The target is D-aminoacyl-tRNA deacylase from Eumetazoa.

Target sequence: MTSVQARLLLQQCLSAKLMVQPATEDEEAKYVTINRGLIVYICFLQGASMDTVDKMAKAALNTRLSSSDDGKLVSVLDLPGDVLIIPQATLGGNLKGKVMQYHRNIHKEEGANLYHAFVDLCKQTVQGHEKAKNCYVQAGTYGNRQVFSTETNGPFTHLIEF

Starting minibinder sequence: GSPDFDVTTAEGLKEAFEYYKAKAEEFLKEEVFTPEEKEELQNVKEAAEEMLEWLEYGGDETDDLFEAAQAVAAYMKEYIDELEEKRQ

Structure prediction before any mutation:
Amino acid sequence: MTSVQARLLLQQCLSAKLMVQPATEDEEAKYVTINRGLIVYICFLQGASMDTVDKMAKAALNTRLSSSDDGKLVSVLDLPGDVLIIPQATLGGNLKGKVMQYHRNIHKEEGANLYHAFVDLCKQTVQGHEKAKNCYVQAGTYGNRQVFSTETNGPFTHLIEF
Amino acid sequence: GSPDFDVTTAEGLKEAFEYYKAKAEEFLKEEVFTPEEKEELQNVKEAAEEMLEWLEYGGDETDDLFEAAQAVAAYMKEYIDELEEKRQ
Repeated sequence: MTSVQARLLLQQCLSAKLMVQPATEDEEAKYVTINRGLIVYICFLQGASMDTVDKMAKAALNTRLSSSDDGKLVSVLDLPGDVLIIPQATLGGNLKGKVMQYHRNIHKEEGANLYHAFVDLCKQTVQGHEKAKNCYVQAGTYGNRQVFSTETNGPFTHLIEF
Repeated sequence: GSPDFDVTTAEGLKEAFEYYKAKAEEFLKEEVFTPEEKEELQNVKEAAEEMLEWLEYGGDETDDLFEAAQAVAAYMKEYIDELEEKRQ
């Protein structure tokens, strides 16, 4: 029916660290970090809208994919855990032969606006949640190389399309 | 081989994709390449066209897709140079 409008890739982590500003002549590189929680790689495709953003944030934050200390699967909000959001345009790629094609990727201005809206919505949702309000929501800089490291006890990677 | 385009800029990427599209079109007309090579040349041509369209709609160094575009150009260079060498 309709084409895919966005992709999320979700991973569980014990910790993660992401460069948000590379080093300059006068300053060292700047990083953000999270503790146990969820890593969200995100890509918008053509056709994505604010409705898409709303659905994506709900899926990322409410899907029961995180293992609690007693072994039950809970949402990251109920864990509670941190959230690291990483923009990843390459999730929009489709392989044809030996070359990746990205014709469905959202255009820069629209993509940046939806990305920032997604980040803001996740922050608002976490900050408003009784259990998760003190957890971190960190995000990569749109357009940067996402220099990144993580430690997992099995990432439990899930792809969700919208 | 292929010219050394400045793929750190949107303008250099545009020049690169224009070049690789043209080379793919040229090679597709040649009888020396196998059906498999011609299929991949068609893929290169289509990917270059797609990247040129992306640039036309404002894609540049600040786009989240920029590094992917650089990687696509790098693959095209490697493949086109390989086929150029085989043709000679």

All structures and binding effects described here are computed, and none has been tested by experiment.

Round 1. The binder's E50, in helix 2, rests against target Q101 and H103. What does E50S do?

Result: Predicted binding is improved, and this design becomes the incumbent. Serine keeps the H103 contact and gives up Q101. Binder E53 gains a hydrogen bond to target H107, binder D64 forms a backbone-to-backbone one with target G143, and the salt bridge to target K108 moves from binder D60 to D63. A smaller side chain may let the helix settle better.

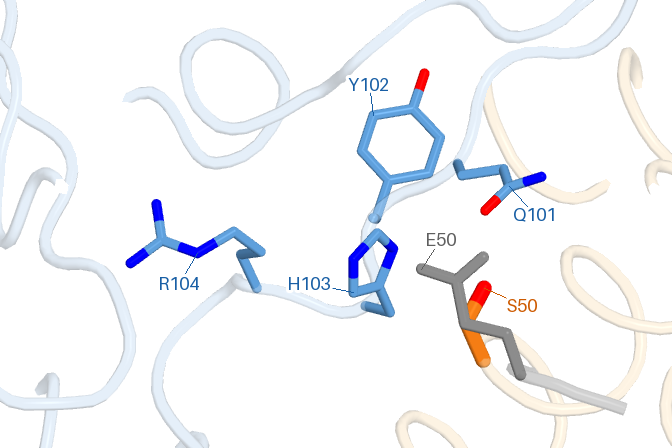
E50S beside target Q101, Y102, H103 and R104, with the old side chain gray, the new one orange and target residues blue. In every panel, a dashed line is a polar contact in that particular model; the text counts only contacts that most of the models share.

Round 2. In binder helix 3, L65 lies against target A89, T90 and Y102, while E67 forms a salt bridge with target R145. How do L65F and E67Q fare together?

Result: The design is predicted to bind more tightly and becomes the incumbent. F65 meets the same residues, perhaps filling the space more fully. Q67 hydrogen-bonds to R145, and binder D64 takes over the salt bridge. The backbone of binder A47 also gains a hydrogen bond to target Q101. Neither substitution can be credited alone.

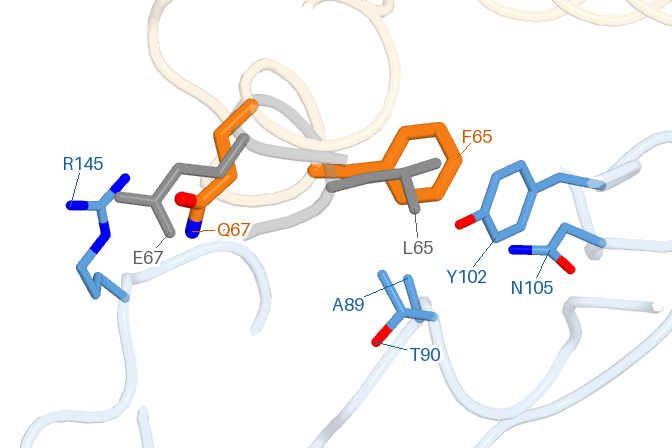
L65F and E67Q with target A89, T90, Y102, N105 and R145.

Round 3. Binder M76, in helix 3, has no lasting contact with the target. What follows from M76F?

Result: Computed binding goes down sharply, so the incumbent stays. F76 reaches target V99, but binder A47 now only touches target Q101, losing its hydrogen bond. The ring may nudge the helices out of position, at a cost greater than its new contact repays.

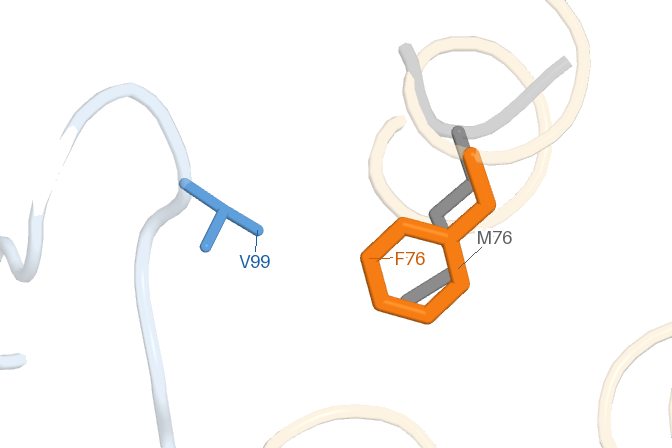
M76F near target V99.

Round 4. Binder Y57, in helix 2, leans on target H107. How does the larger ring of Y57W compare?

Result: The variant is predicted to bind more weakly and is dropped. Tryptophan still meets H107, but the hydrogen bond from binder A47 to target Q101 disappears. The extra bulk may shift helix 2 without finding another partner.

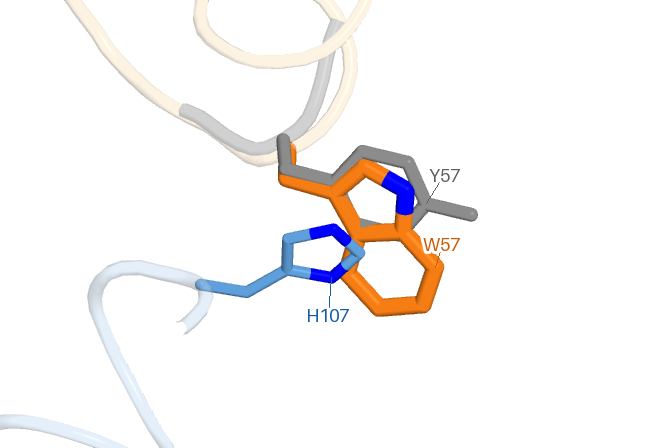
Y57W beside target H107.

Round 5. In binder helix 2, E40 lies along target K98 and hydrogen-bonds to its backbone, while E53 hydrogen-bonds to target H107. What happens with E40T and E53D?

Result: Predicted binding is greatly reduced, and the incumbent is kept. The complex cannot be modeled reliably, so new contacts are unknown. Both replacements are shorter and could fall short of their partners, but this round cannot separate their effects.

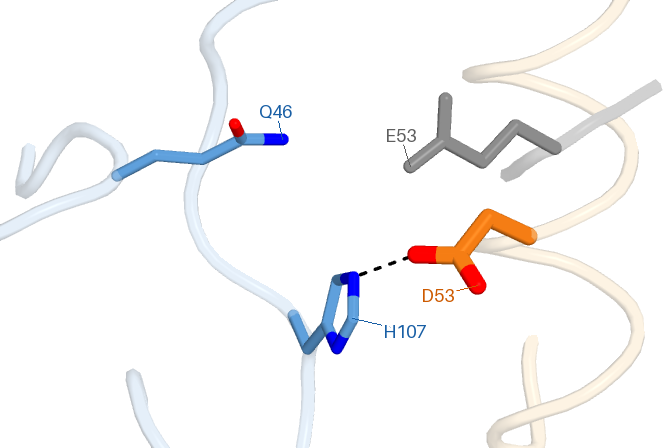
E53D with target Q46 and H107.

Round 6. Binder E53 and Y57 both contact target H107, through a hydrogen bond and packing respectively. What is the effect of E53R with Y57R?

Result: The pair is predicted to impair binding and is not kept. R57 lies against H107 and hydrogen-bonds to it, while R53 only grazes target H103. Added positive charge may suit this lysine- and arginine-bearing surface poorly, though either substitution could be responsible.

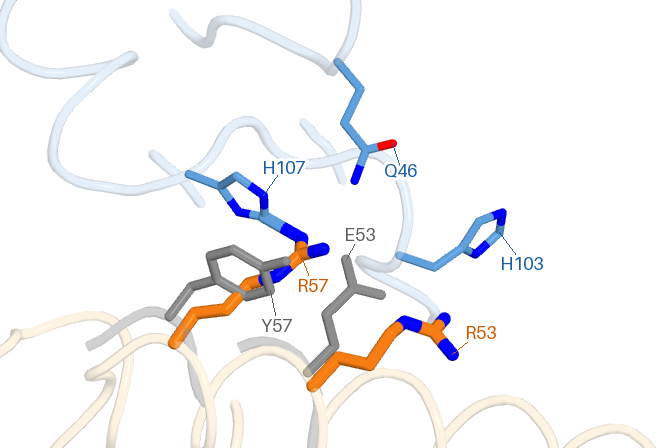
E53R and Y57R with target Q46, H103 and H107.

Round 7. Binder E40 combines packing against target K98 with a hydrogen bond to its backbone. How does the hydrophobic substitution E40L fare?

Result: Computed binding falls steeply, with no dependable placement of the binder, and the incumbent stands. Leucine offers a surface for packing but cannot accept a hydrogen bond, which suggests that glutamate's polar tip matters.

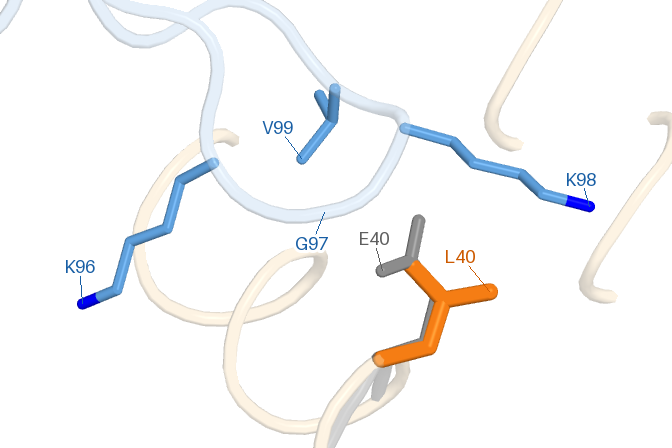
E40L overlaid on the incumbent's pose, with target K96, G97, K98 and V99.

Round 8. Binder N43, in helix 2, touches target K96 and hydrogen-bonds to its backbone, while its own backbone bonds to target Q101. What does N43E bring?

Result: The variant is predicted to bind far more weakly and is rejected. Its position on the target is uncertain. An acid near a lysine may look attractive, but asparagine's amide can donate a hydrogen bond to a backbone carbonyl, and a carboxylate cannot. That loss is a plausible cause.

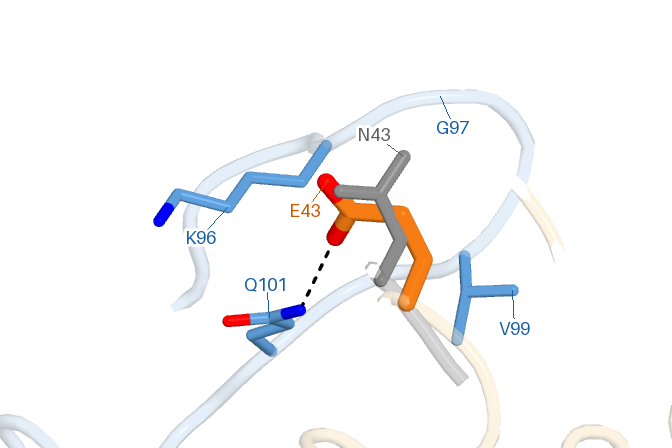
N43E among target K96, G97, V99 and Q101.

Round 9. Binder A68, in helix 3, sits against the ring of target Y102. What comes of A68L?

Result: Predicted binding is severely reduced, and no trustworthy complex emerges, so alanine stays. Its methyl group probably already fills the available space, and leucine would hold the helix away from the tyrosine.

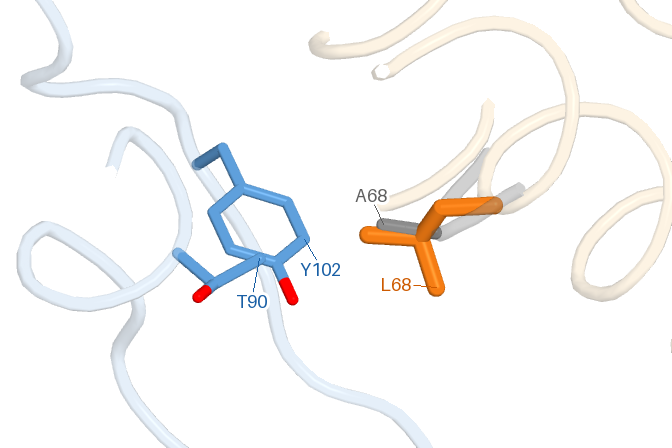
A68L beside target T90 and Y102.

Round 10. Binder A47, in helix 2, touches target V99, and its backbone hydrogen-bonds to target Q101. How does A47R change things?

Result: This substitution is predicted to impair binding badly and is discarded. The model cannot settle on a bound arrangement. A long, charged side chain likely has no room where the helix runs so close to the target strand.

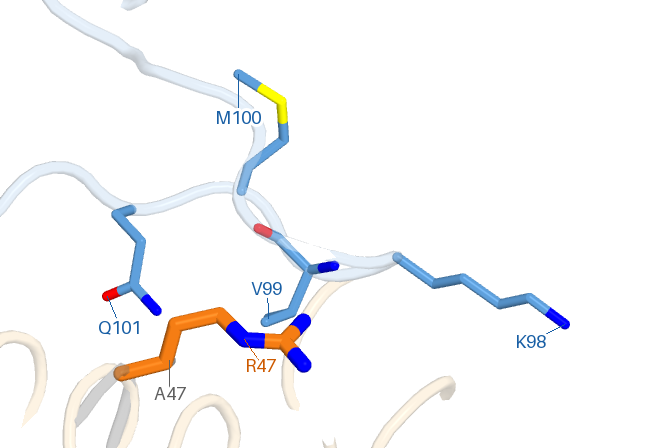
A47R overlaid on the incumbent's pose, with target K98, V99, M100 and Q101.

Round 11. At binder E40, with its hold on the side chain and backbone of target K98, what does the flexible methionine of E40M do?

Result: Computed binding goes down by a wide margin, the docking is unreliable, and the incumbent remains. Methionine roughly matches glutamate's reach but lacks its charge and strong hydrogen bonding, so length alone seems insufficient.

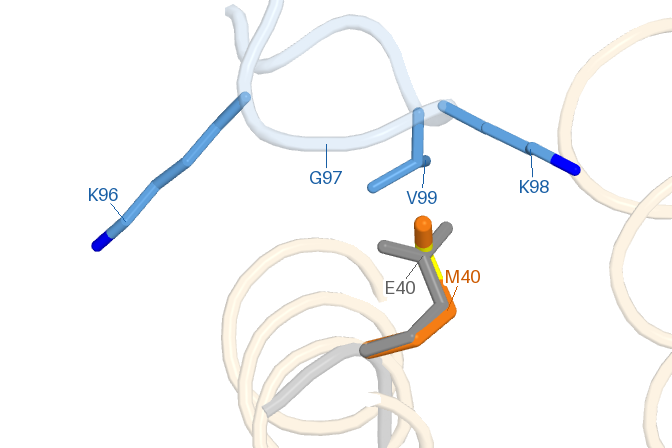
E40M overlaid on the incumbent's pose, with target K96, G97, K98 and V99.

Round 12. Binder E46, in helix 2, forms a salt bridge with target K96. What is the consequence of E46S?

Result: Predicted binding is essentially unchanged, and the incumbent keeps its place. Serine loses the salt bridge and just brushes target Q101. The charge pair apparently contributes little, perhaps because water competes for both partners.

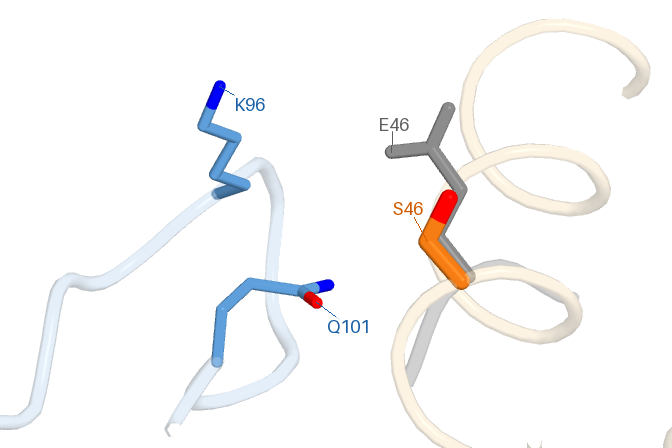
E46S with target K96 and Q101.

Round 13. Tyrosine has both a ring and a hydroxyl group. How does E40Y perform where the binder's glutamate packs against target K98 and bonds to its backbone?

Result: The design is predicted to bind much more weakly, again without a credible bound structure, and is set aside. Leucine, methionine and tyrosine all fare poorly here, which points to a need for glutamate's particular combination of reach, charge and hydrogen bonding.

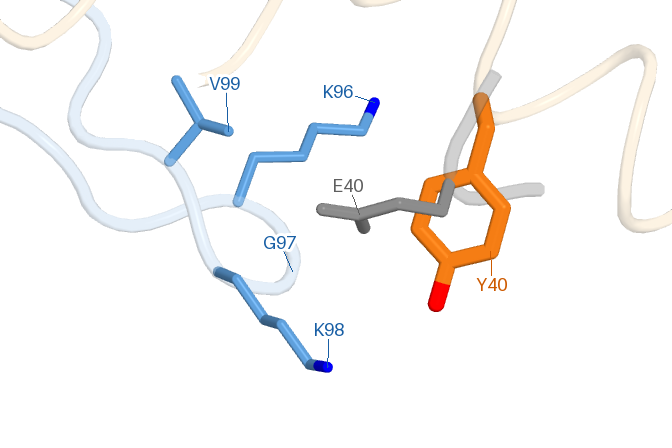
E40Y with target K96, G97, K98 and V99.

Round 14. The ring of binder Y57 rests on target H107. What does the smaller ring of Y57H do?

Result: Computed binding stays about level, so tyrosine is retained. Histidine preserves the H107 contact. Taken with the tryptophan result, this suggests that a modest ring is enough and more bulk is unhelpful.

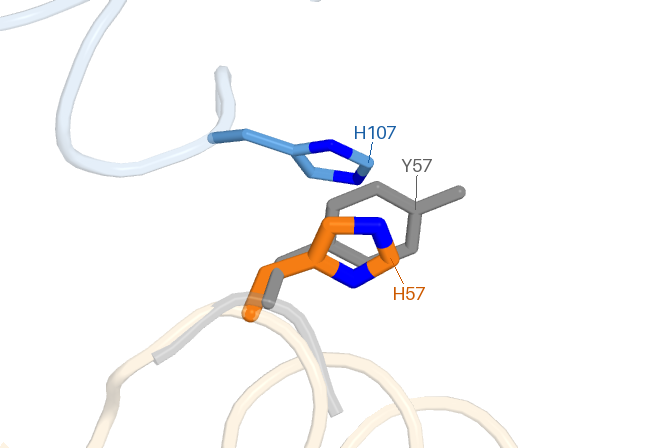
Y57H beside target H107.

Round 15. Binder N43 contacts target K96 and Q101, with its side chain bonded to the K96 backbone. What happens with N43D, which keeps the shape but adds a charge?

Result: Predicted binding is drastically reduced, leaving the binder's placement in doubt and the incumbent in place. Since aspartate is the size of asparagine, extra length is unlikely to be the whole explanation for N43E. Both acids remove a hydrogen-bond donor and probably put negative charge near a backbone oxygen.

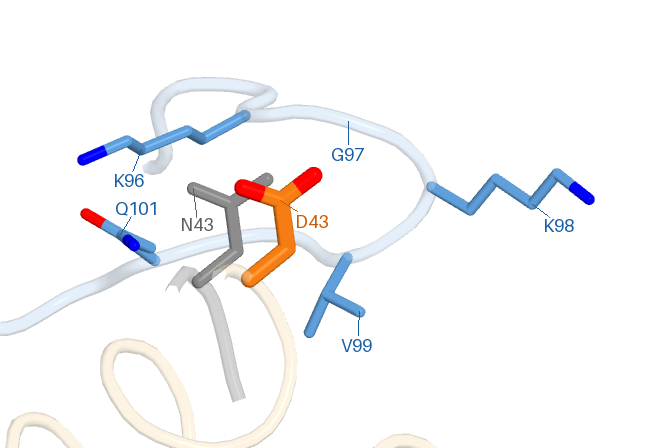
N43D among target K96, G97, K98, V99 and Q101.

Round 16. Binder S50 lies against target H103. What follows when S50G removes the side chain entirely?

Result: The substitution is predicted to improve binding, giving a new incumbent. Glycine scarcely contacts H103, but other binder residues gain: E40 touches target G97, E53 hydrogen-bonds to target Q46, and V72 packs against target Y102. Glycine usually destabilizes a helix, yet the trend from glutamate through serine suggests that clearance here lets the surrounding interface close.

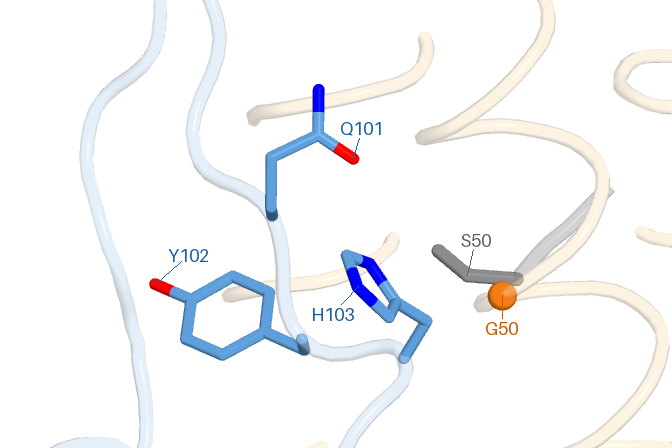
S50G beside target Q101, Y102 and H103.

Round 17. Binder K29, in helix 1, makes no sustained contact with the target. What does the charge reversal K29E do?

Result: Predicted binding shows no clear change, and the incumbent carries on. E29 also stays clear of the target. Binder E40 loses its touch on target G97, evidently at little cost.

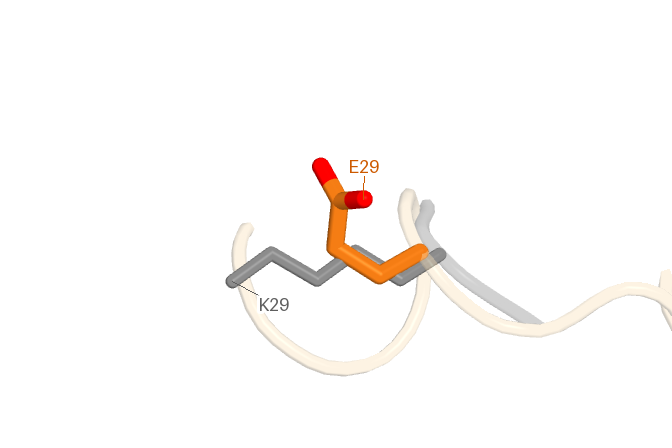
K29E, with no target residue near enough to draw.

Round 18. Binder F65 lies against target A89, T90 and Y102, and Q67 hydrogen-bonds to target R145. How do F65L and Q67E, which restore the starting residues, fare in this setting?

Result: Computed binding goes down, and the reversal is not adopted. L65 has the same neighbors and E67 regains its salt bridge. Binder D64 trades packing on target N144 for G143, while binder E40 and E53 lose packing on target G97 and H107 respectively. This supports the F65 and Q67 pair, still without showing which matters more.

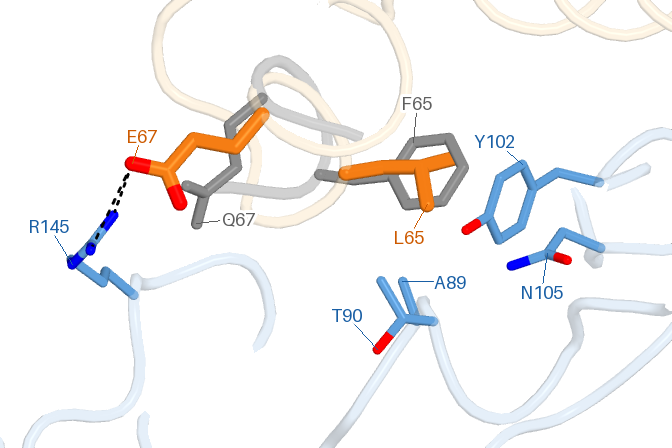
F65L and Q67E with target A89, T90, Y102, N105 and R145.

The best design overall comes from round 16. It carries E50G, L65F and E67Q, has a confidently modeled interface, and is predicted to bind far more tightly than the start.

Final sequence: GSPDFDVTTAEGLKEAFEYYKAKAEEFLKEEVFTPEEKEELQNVKEAAEGMLEWLEYGGDETDDFFQAAQAVAAYMKEYIDELEEKRQ

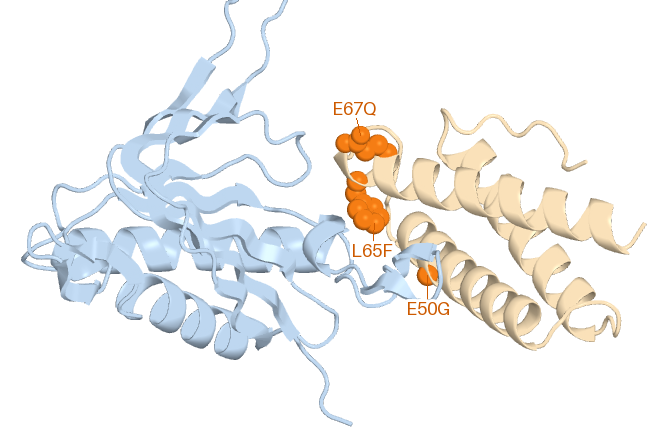
The final complex, with the target pale blue, the binder pale orange and the side chains that differ from the start as orange spheres.

Against this target, the predictions favor helices 2 and 3 fitting closely over the stretch from K96 to H107. Binder E40 and N43 appear to anchor the fit by bonding to the target backbone at K98 and K96, so glutamate and the neutral amide are best kept. Small residues are favored where the surfaces approach: alanine at binder 47 against target V99, alanine at 68 against target Y102, and glycine at 50 near target H103.

Around these, the models favor binder F65 on target A89, T90 and Y102, paired with Q67 and supported by D64 at target R145. Binder M51, V72 and Y75 add packing, though their importance is untested. Near target H107, glutamate at binder 53 and tyrosine or histidine at 57 suit the site. Binder positions 29 and 46 tolerate the changes tried.

The predictions argue against nonpolar or aromatic replacements at binder 40, acids at 43, bulk at 47 and 68, tryptophan at 57, phenylalanine at 76, and arginines together at 53 and 57. They reward a close fit and preserved backbone hydrogen bonds more consistently than an extra salt bridge or a larger side chain.